# Editing a nanobody against a bacterial iron transporter

The target is an iron transporter from bacteria: MTQTLDTLASGARGTISGYDGDPPMRLLEMGLVPGTPVEVVRLAPLGDPMDVRVRGFHLSVRKAEASRVVIEVAS

The starting nanobody, numbered sequentially rather than by an antibody scheme: QLQLVESGGGLVQAGGSLRLSCTASGSISSAGWFRQGPGKEREFVAYIRFLDGKMYYADSVKGRFTISRDNAKNTLYLQMNSLKSEDTAVYYCAAQPAGQRFRKFVWGKGTRVTVSS

A model of the two together, with the target as the first chain:
């Protein structure tokens, strides 16, 4: 199942499979490239930004960036 | 069944130049170069959107590497100048097939670049 990173709930896991539109350059440089596993750790009170775990560290991701990251979610 | 074939890797002295090629078997909407150095995770190098030709580069390669394409040959290039030992890696071409959104990226099998000091 594919969806964008911004639609994942707390605790959800998936693998980056591509981008919708312009790739978010900050995320690319931090290692959020296709093939990278990610986990949504939590959401801020208003749902933005998201705290994600990637490559063993936490990264704060704004929904505007996350909406351009395509995720493959295992069921 | 999009397939990507990289070529052009090899051994080069620091300060030298090398040009990588990636030929696609079908239509793509965007493509890029990624690399994985010894004992490191795969990292972004350069990316191009085919629709408008917009290009993106990692900070570590800006000013030294240039991504380009030849639509007639369905081929993506990476010109690497002023190579450093830290550029040593297996370089991968990756592309998103044209058409539907949320298509999974397709990867080539990689071409090795070794930069000697």
């Amino acid at each position: 199942m594919t969806q964008t990173l911004d639609t994942l709930a707390s605790g959800a896991r998936g693998t980056i499979s591509g981008y919708d539109g312009d790739p978010p350059m900050r995320l690319l440089e931090m290692g959020l490239v296709p093939g990278t596993p990610v986990e949504v750790v939590r959401l801020a009170p208003l749902g933005d930004p998201m705290d994600v775990r990637v490559r063993g560290f936490h990264l704060s991701v704004r929904k505007a960036e996350a909406s351009r990251v395509v995720i493959e979610v295992a069921s | 069944q999009l397939q990507l074939v990289e070529s052009g890797g090899g051994l080069v002295q620091a300060g030298g130049s090398l040009r990588l090629s990636c030929t696609a078997s079908g239509s793509i909407s965007s493509a890029g170069w990624f690399r994985q150095g010894p004992g490191k995770e795969r990292e972004f190098v350069a990316y191009i959107r085919f629709l408008d030709g917009k290009m993106y580069y990692a900070d570590s390669v800006k000013g030294r590497f240039t991504i380009s394409r030849d639509n007639a040959k369905n081929t993506l290039y990476l010109q690497m100048n002023s190579l450093k030992s830290e550029d040593t890696a297996v370089y991968y071409c990756a592309a998103q097939p044209a058409g539907q959104r949320f298509r999974k990226f397709v990867w080539g099998k990689g071409t090795r670049v070794t930069v000697s000091s």

Every structure and effect on binding here is a prediction from a computer model of the interface, not a measurement.

## Step 1: Y47->D

What does Y47->D, at the start of the binder's CDR2, do?

Result: Predicted affinity decreases sharply. Y47 rests against target P23, whereas the aspartate variant cannot be placed reliably on the target. A short, charged side chain probably suits this nonpolar spot poorly.

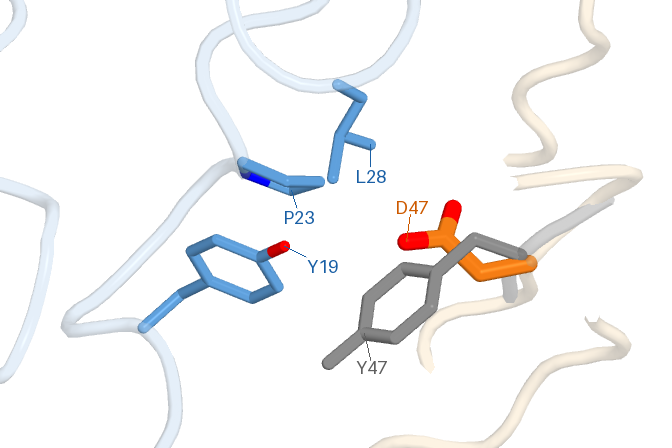
Y47->D laid onto the parent's pose near target Y19, P23 and L28, with the old side chain gray, the new one orange and target residues blue. Throughout, dashed lines are the polar contacts of just the one model drawn; the text follows the consensus of the predictions, so the two can differ.

## Step 2: Y47->D + F102->I

What if Y47->D comes with F102->I in CDR3?

Result: The pair greatly underperforms the starting design in silico. The edits replace the binder's rings against target P23 and against target T4 and V70, and no dependable binding arrangement emerges. Y47->D does similar damage alone, so this says little about I102.

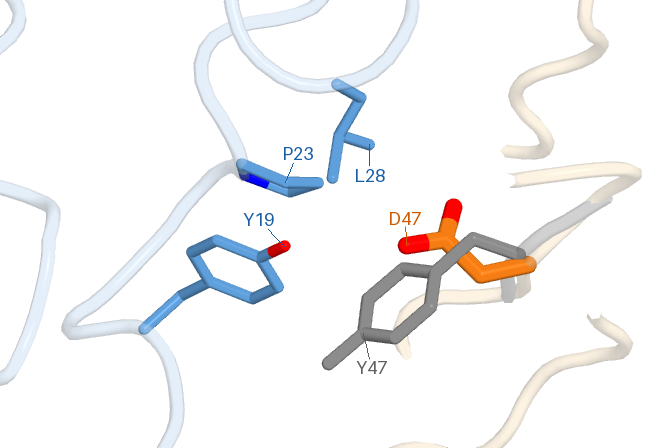
Y47->D in the double variant, overlaid on the parent's pose near target Y19, P23 and L28.

## Step 3: R101->S

How does the binder fare with R101->S in CDR3?

Result: The edit is predicted to be harmful, and the starting design remains the parent sequence. R101 lies against target D20 and forms a salt bridge with it. Serine has neither the charge nor the reach, which may explain why the variant's placement is uncertain.

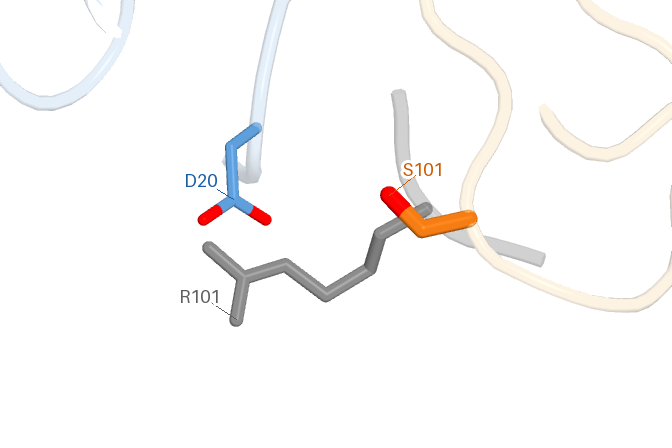
R101->S overlaid on the parent's pose beside target D20.

## Step 4: Y47->I + K104->S

What comes of pairing Y47->I with K104->S in CDR3?

Result: The modelled interface improves, and both edits enter the parent sequence. Binder I47 keeps the contact with target P23 and adds target Y19, plausibly a good setting for a branched hydrocarbon. Where K104 leans on target S17, S104 makes a hydrogen bond to it. This step cannot divide the credit between them.

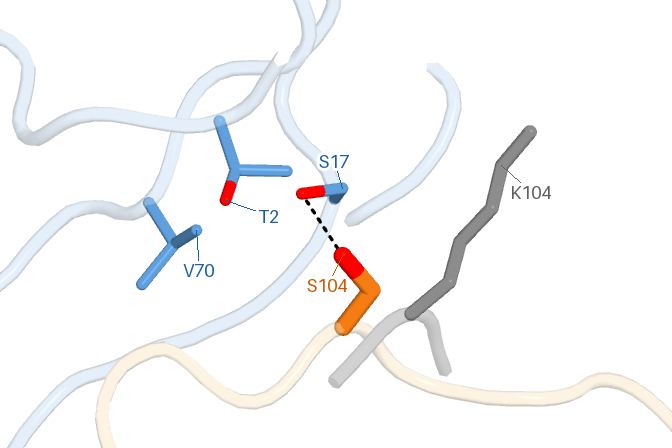
K104->S with target T2, S17 and V70.

## Step 5: R49->Y

What is the effect of R49->Y in CDR2?

Result: The variant is far inferior by the score and is dropped. Binder R49 forms a salt bridge with target D22, and with tyrosine there the model finds no convincing complex. This acidic loop residue seems to need a positive partner, which a neutral ring cannot supply.

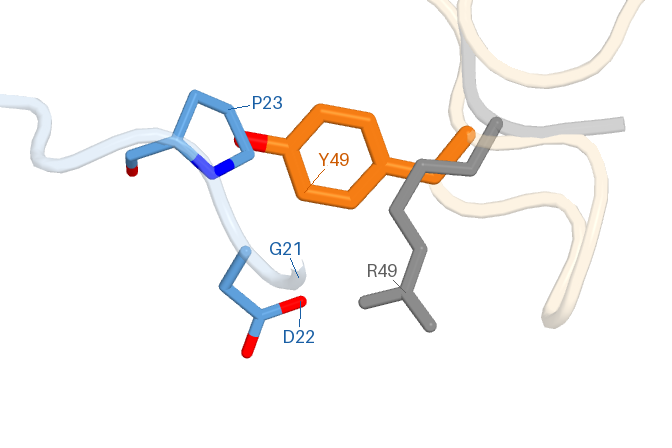
R49->Y superimposed on the parent's pose near target G21, D22 and P23.

## Step 6: F105->A

What happens with F105->A, late in CDR3?

Result: The modelled interface deteriorates badly, so F105 stays. It pairs backbone to backbone with target S17 and covers target G18, Y19 and P34, while alanine retains only P34. The binder shifts, losing the hydrogen bonds from its R42 backbone to target R55 and from its S104 to target S17, along with its F102 contact with target T4. Bulk here probably helps seat the nanobody.

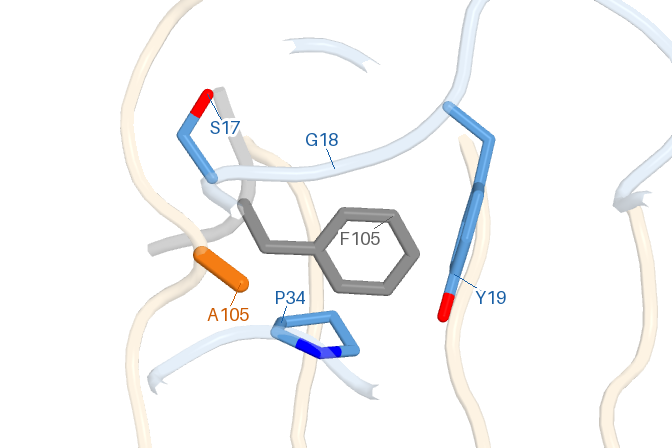
F105->A with target S17, G18, Y19 and P34.

## Step 7: F105->M

And what happens with F105->M at the same position?

Result: Predicted affinity increases, and M105 joins the parent sequence. It keeps the backbone bond with target S17 and the contact with target P34, though not those with G18 and Y19. Elsewhere, binder R101 settles against target D20, the backbone of binder F102 bonds to target T2, and binder S104 bonds to target E72. Flexible methionine may fill enough space while letting its neighbours fit better.

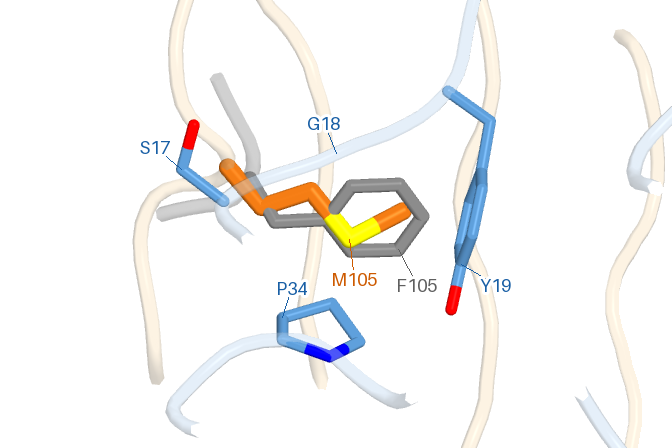
F105->M with target S17, G18, Y19 and P34.

## Step 8: S104->H

How does S104->H in CDR3 compare with the parent sequence?

Result: It underperforms in silico by a wide margin. Binder S104 hydrogen-bonds to target S17 and E72, whereas histidine only rests on S17. Binder M105 gains contact with target Y19, but the backbone bond from binder F102 to target T2 goes. The ring may be too large to sit where the hydroxyl does.

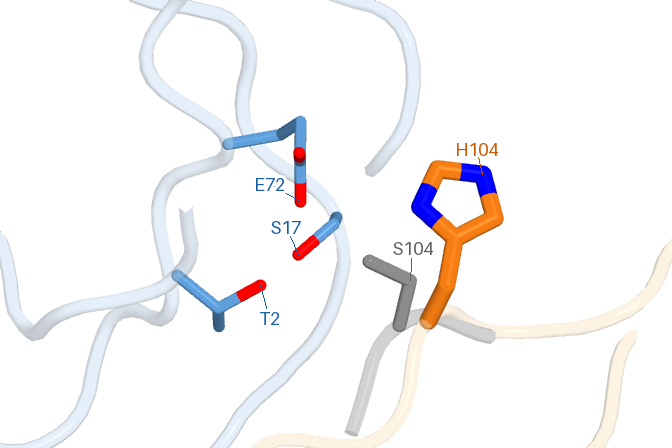
S104->H with target T2, S17 and E72.

## Step 9: F102->T

What does F102->T do in the middle of CDR3?

Result: The edit is predicted to be harmless but no gain, so F102 stays. Threonine preserves the backbone bond to target T2 while giving up the ring's packing against target T4, D20 and V70. Binder M105 also leaves target P34. The level outcome suggests that the ring is dispensable.

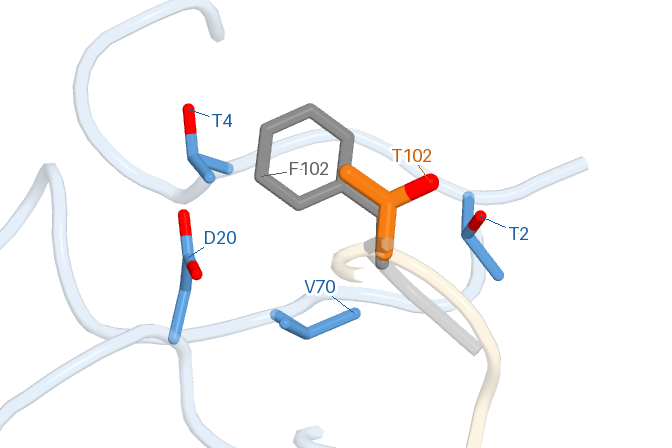
F102->T with target T2, T4, D20 and V70.

## Step 10: I47->Y

What if I47->Y restores the binder's original tyrosine?

Result: Predicted affinity decreases, and I47 is retained. Isoleucine now touches target Y19, P23 and the helix residue L28. Tyrosine misses L28, although binder M105 picks up target G18. With position 47 tested alone, isoleucine shows a benefit of its own, probably through a better fit to this hydrophobic patch.

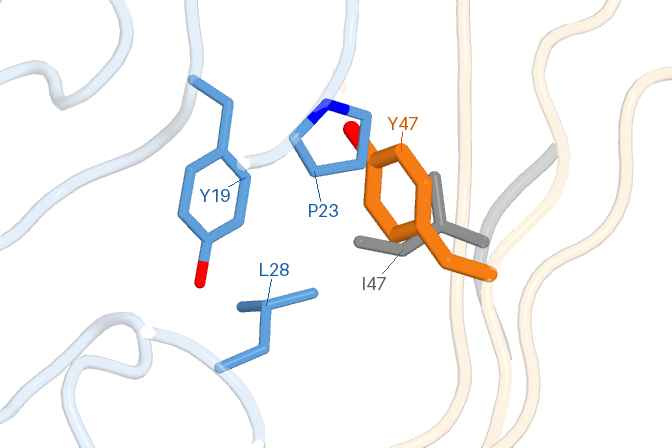
I47->Y with target Y19, P23 and L28.

## Step 11: Y56->A + Q96->Y

How do Y56->A, just past the CDR2 loop, and Q96->Y, early in CDR3, fare together?

Result: They are predicted to be very harmful, and neither is kept. Binder Y56 hydrogen-bonds to target D22 and lies against P23 and M25, while binder Q96 bonds to the backbone of target Y19. The variant has no trustworthy docked position, and either edit or both could be responsible.

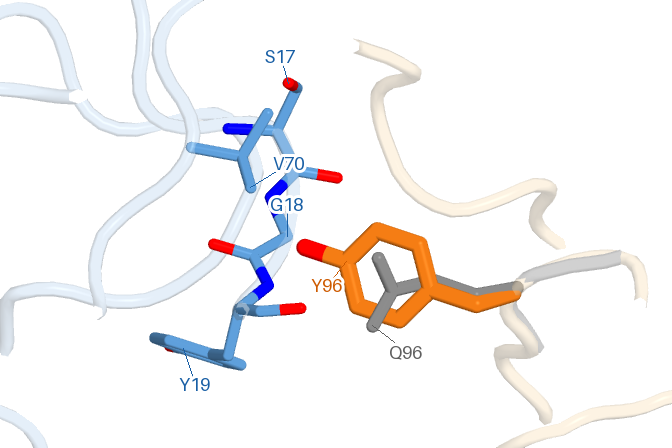
Q96->Y in the double variant, overlaid on the parent's pose near target S17, G18, Y19 and V70.

## Step 12: S104->Q

What follows from S104->Q, which puts a longer polar side chain in CDR3?

Result: The modelled interface deteriorates markedly. Glutamine keeps a hydrogen bond to target E72 but merely touches target S17. Binder I47 loses target Y19 and binder F102 loses its backbone bond to target T2, while binder M105 gains target G18. Polarity alone seems insufficient, perhaps because the extra length displaces the loop.

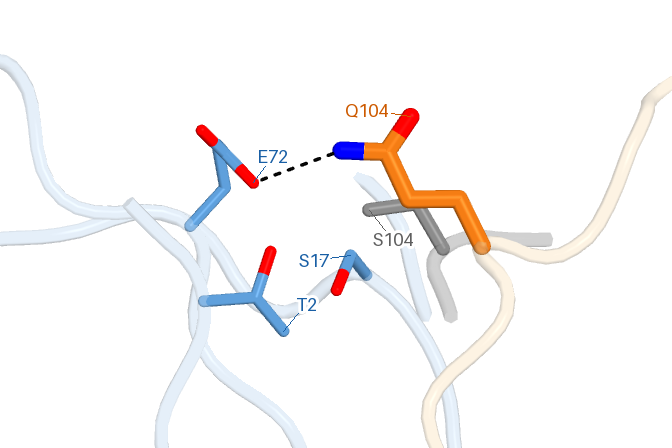
S104->Q with target T2, S17 and E72.

## Step 13: F102->H

What difference does F102->H make, swapping one ring for another?

Result: Predicted affinity is essentially unchanged, and the parent sequence stands. Histidine keeps the backbone bond to target T2 and trades the phenylalanine's packing for backbone and side-chain hydrogen bonds to target D20. Meanwhile, binder R101 loses its salt bridge and packing with D20, and binder M105 loses target P34. The gains and losses may cancel.

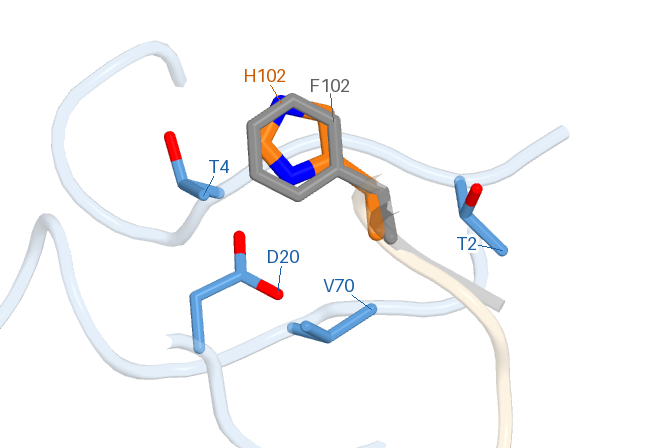
F102->H with target T2, T4, D20 and V70.

## Step 14: S104->T

How does the binder respond to S104->T, which adds a methyl group?

Result: The variant is inferior by the score, so S104 remains. Despite its hydroxyl, threonine sits against target S17 without serine's hydrogen bonds to target S17 and E72. Binder M105 gains target G18. Branching may prevent the hydroxyl from turning toward its partners.

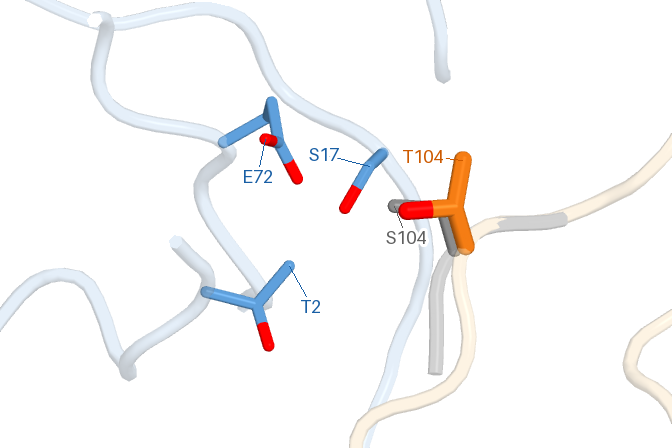
S104->T with target T2, S17 and E72.

## Step 15: Q96->Y

What does Q96->Y do by itself?

Result: Predicted affinity decreases steeply. Binder Q96 hydrogen-bonds to the backbone of target Y19, and with tyrosine the complex is no longer modelled with confidence. A rigid ring probably cannot stand in for the slender amide. This edit could account for step 11, leaving the effect of Y56->A unknown.

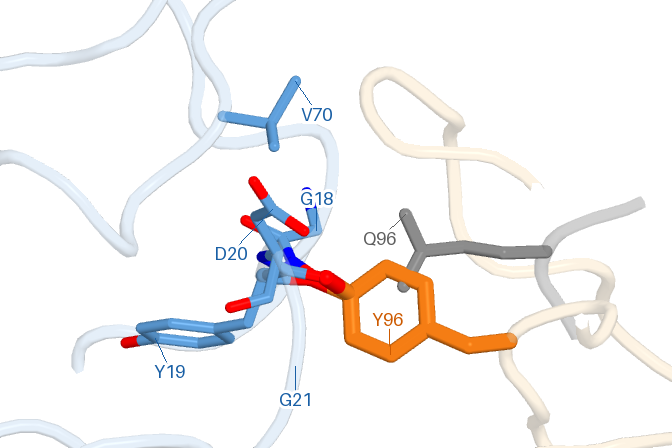
Q96->Y with target G18, Y19, D20, G21 and V70.

## Step 16: K54->L

What about K54->L in CDR2?

Result: It underperforms heavily in silico and is set aside. Binder K54 forms a salt bridge with target D22, whereas leucine finds no lasting partner. Packing also disappears between binder D59 and target E29, binder R101 and target D20, and binder F102 and target V70. As at position 49, positive charge near target D22 appears important.

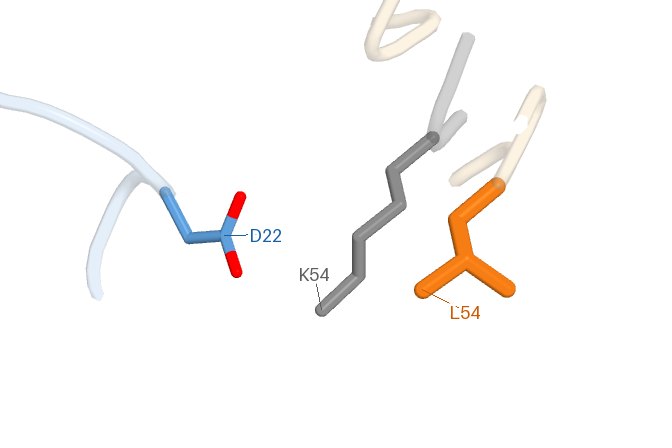
K54->L with target D22.

## Step 17: F102->L

What is the outcome of F102->L, an aliphatic replacement in CDR3?

Result: The variant outperforms the parent sequence in silico and replaces it. Like phenylalanine, leucine bonds through its backbone to target T2 and nestles against target T4, D20 and V70. The only added contact is between binder Q96 and target G18, so the contacts do little to explain the gain.

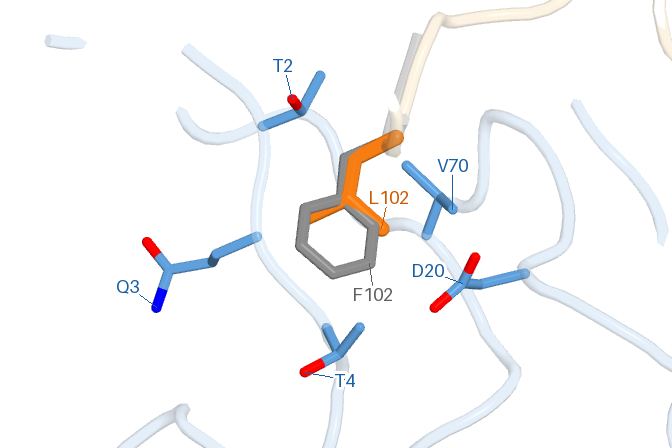
F102->L with target T2, Q3, T4, D20 and V70.

## The final design: Y47->I + F102->L + K104->S + F105->M

The best design overall is far superior to the start by the score, and its interface is predicted with confidence: QLQLVESGGGLVQAGGSLRLSCTASGSISSAGWFRQGPGKEREFVAIIRFLDGKMYYADSVKGRFTISRDNAKNTLYLQMNSLKSEDTAVYYCAAQPAGQRLRSMVWGKGTRVTVSS

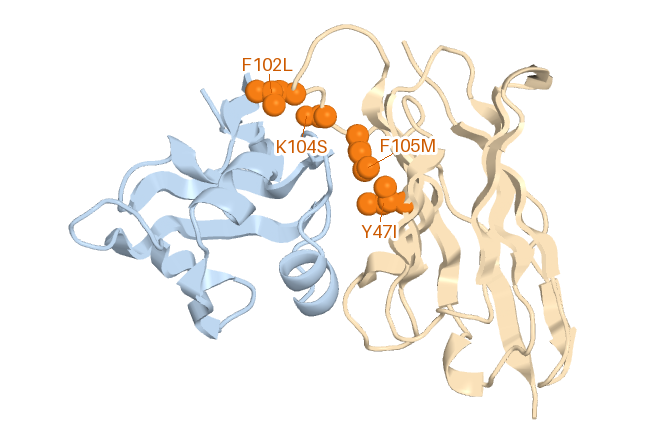
The whole final complex, with the target pale blue, the binder pale orange and the side chains that differ from the start as orange spheres.

## What does this target want from a binder?

At the target's acidic loop, the predictions favor positive charge: binder R49 and K54 facing target D22, and binder R101 facing target D20. Each neutral replacement tried is predicted to be harmful. On the neighbouring patch of target Y19, P23 and L28, they favor a branched hydrophobic residue at binder position 47, with isoleucine ahead of tyrosine and aspartate far behind.

Along the target's strands, size appears to matter as much as chemistry. Binder position 104 does best with a small serine bonding to target S17 and E72, ahead of threonine and well ahead of glutamine or histidine. Position 96 favors glutamine, which reaches the backbone of target Y19, over tyrosine. Position 105 favors a sizeable hydrophobic side chain by target P34, with methionine preferred to phenylalanine. Position 102 is more forgiving: leucine leads, but threonine and histidine match phenylalanine, and all keep the backbone bond to target T2.

Binder F34, F44 and W107 cover nonpolar surface at target M25, L28, V33 and P34, though their importance is untested, as is that of binder Y56 alone. The predictions argue against removing the binder's positive partners for the acidic loop, putting an acid at 47, enlarging the glutamine at 96 or the serine at 104, and trimming 105 to alanine.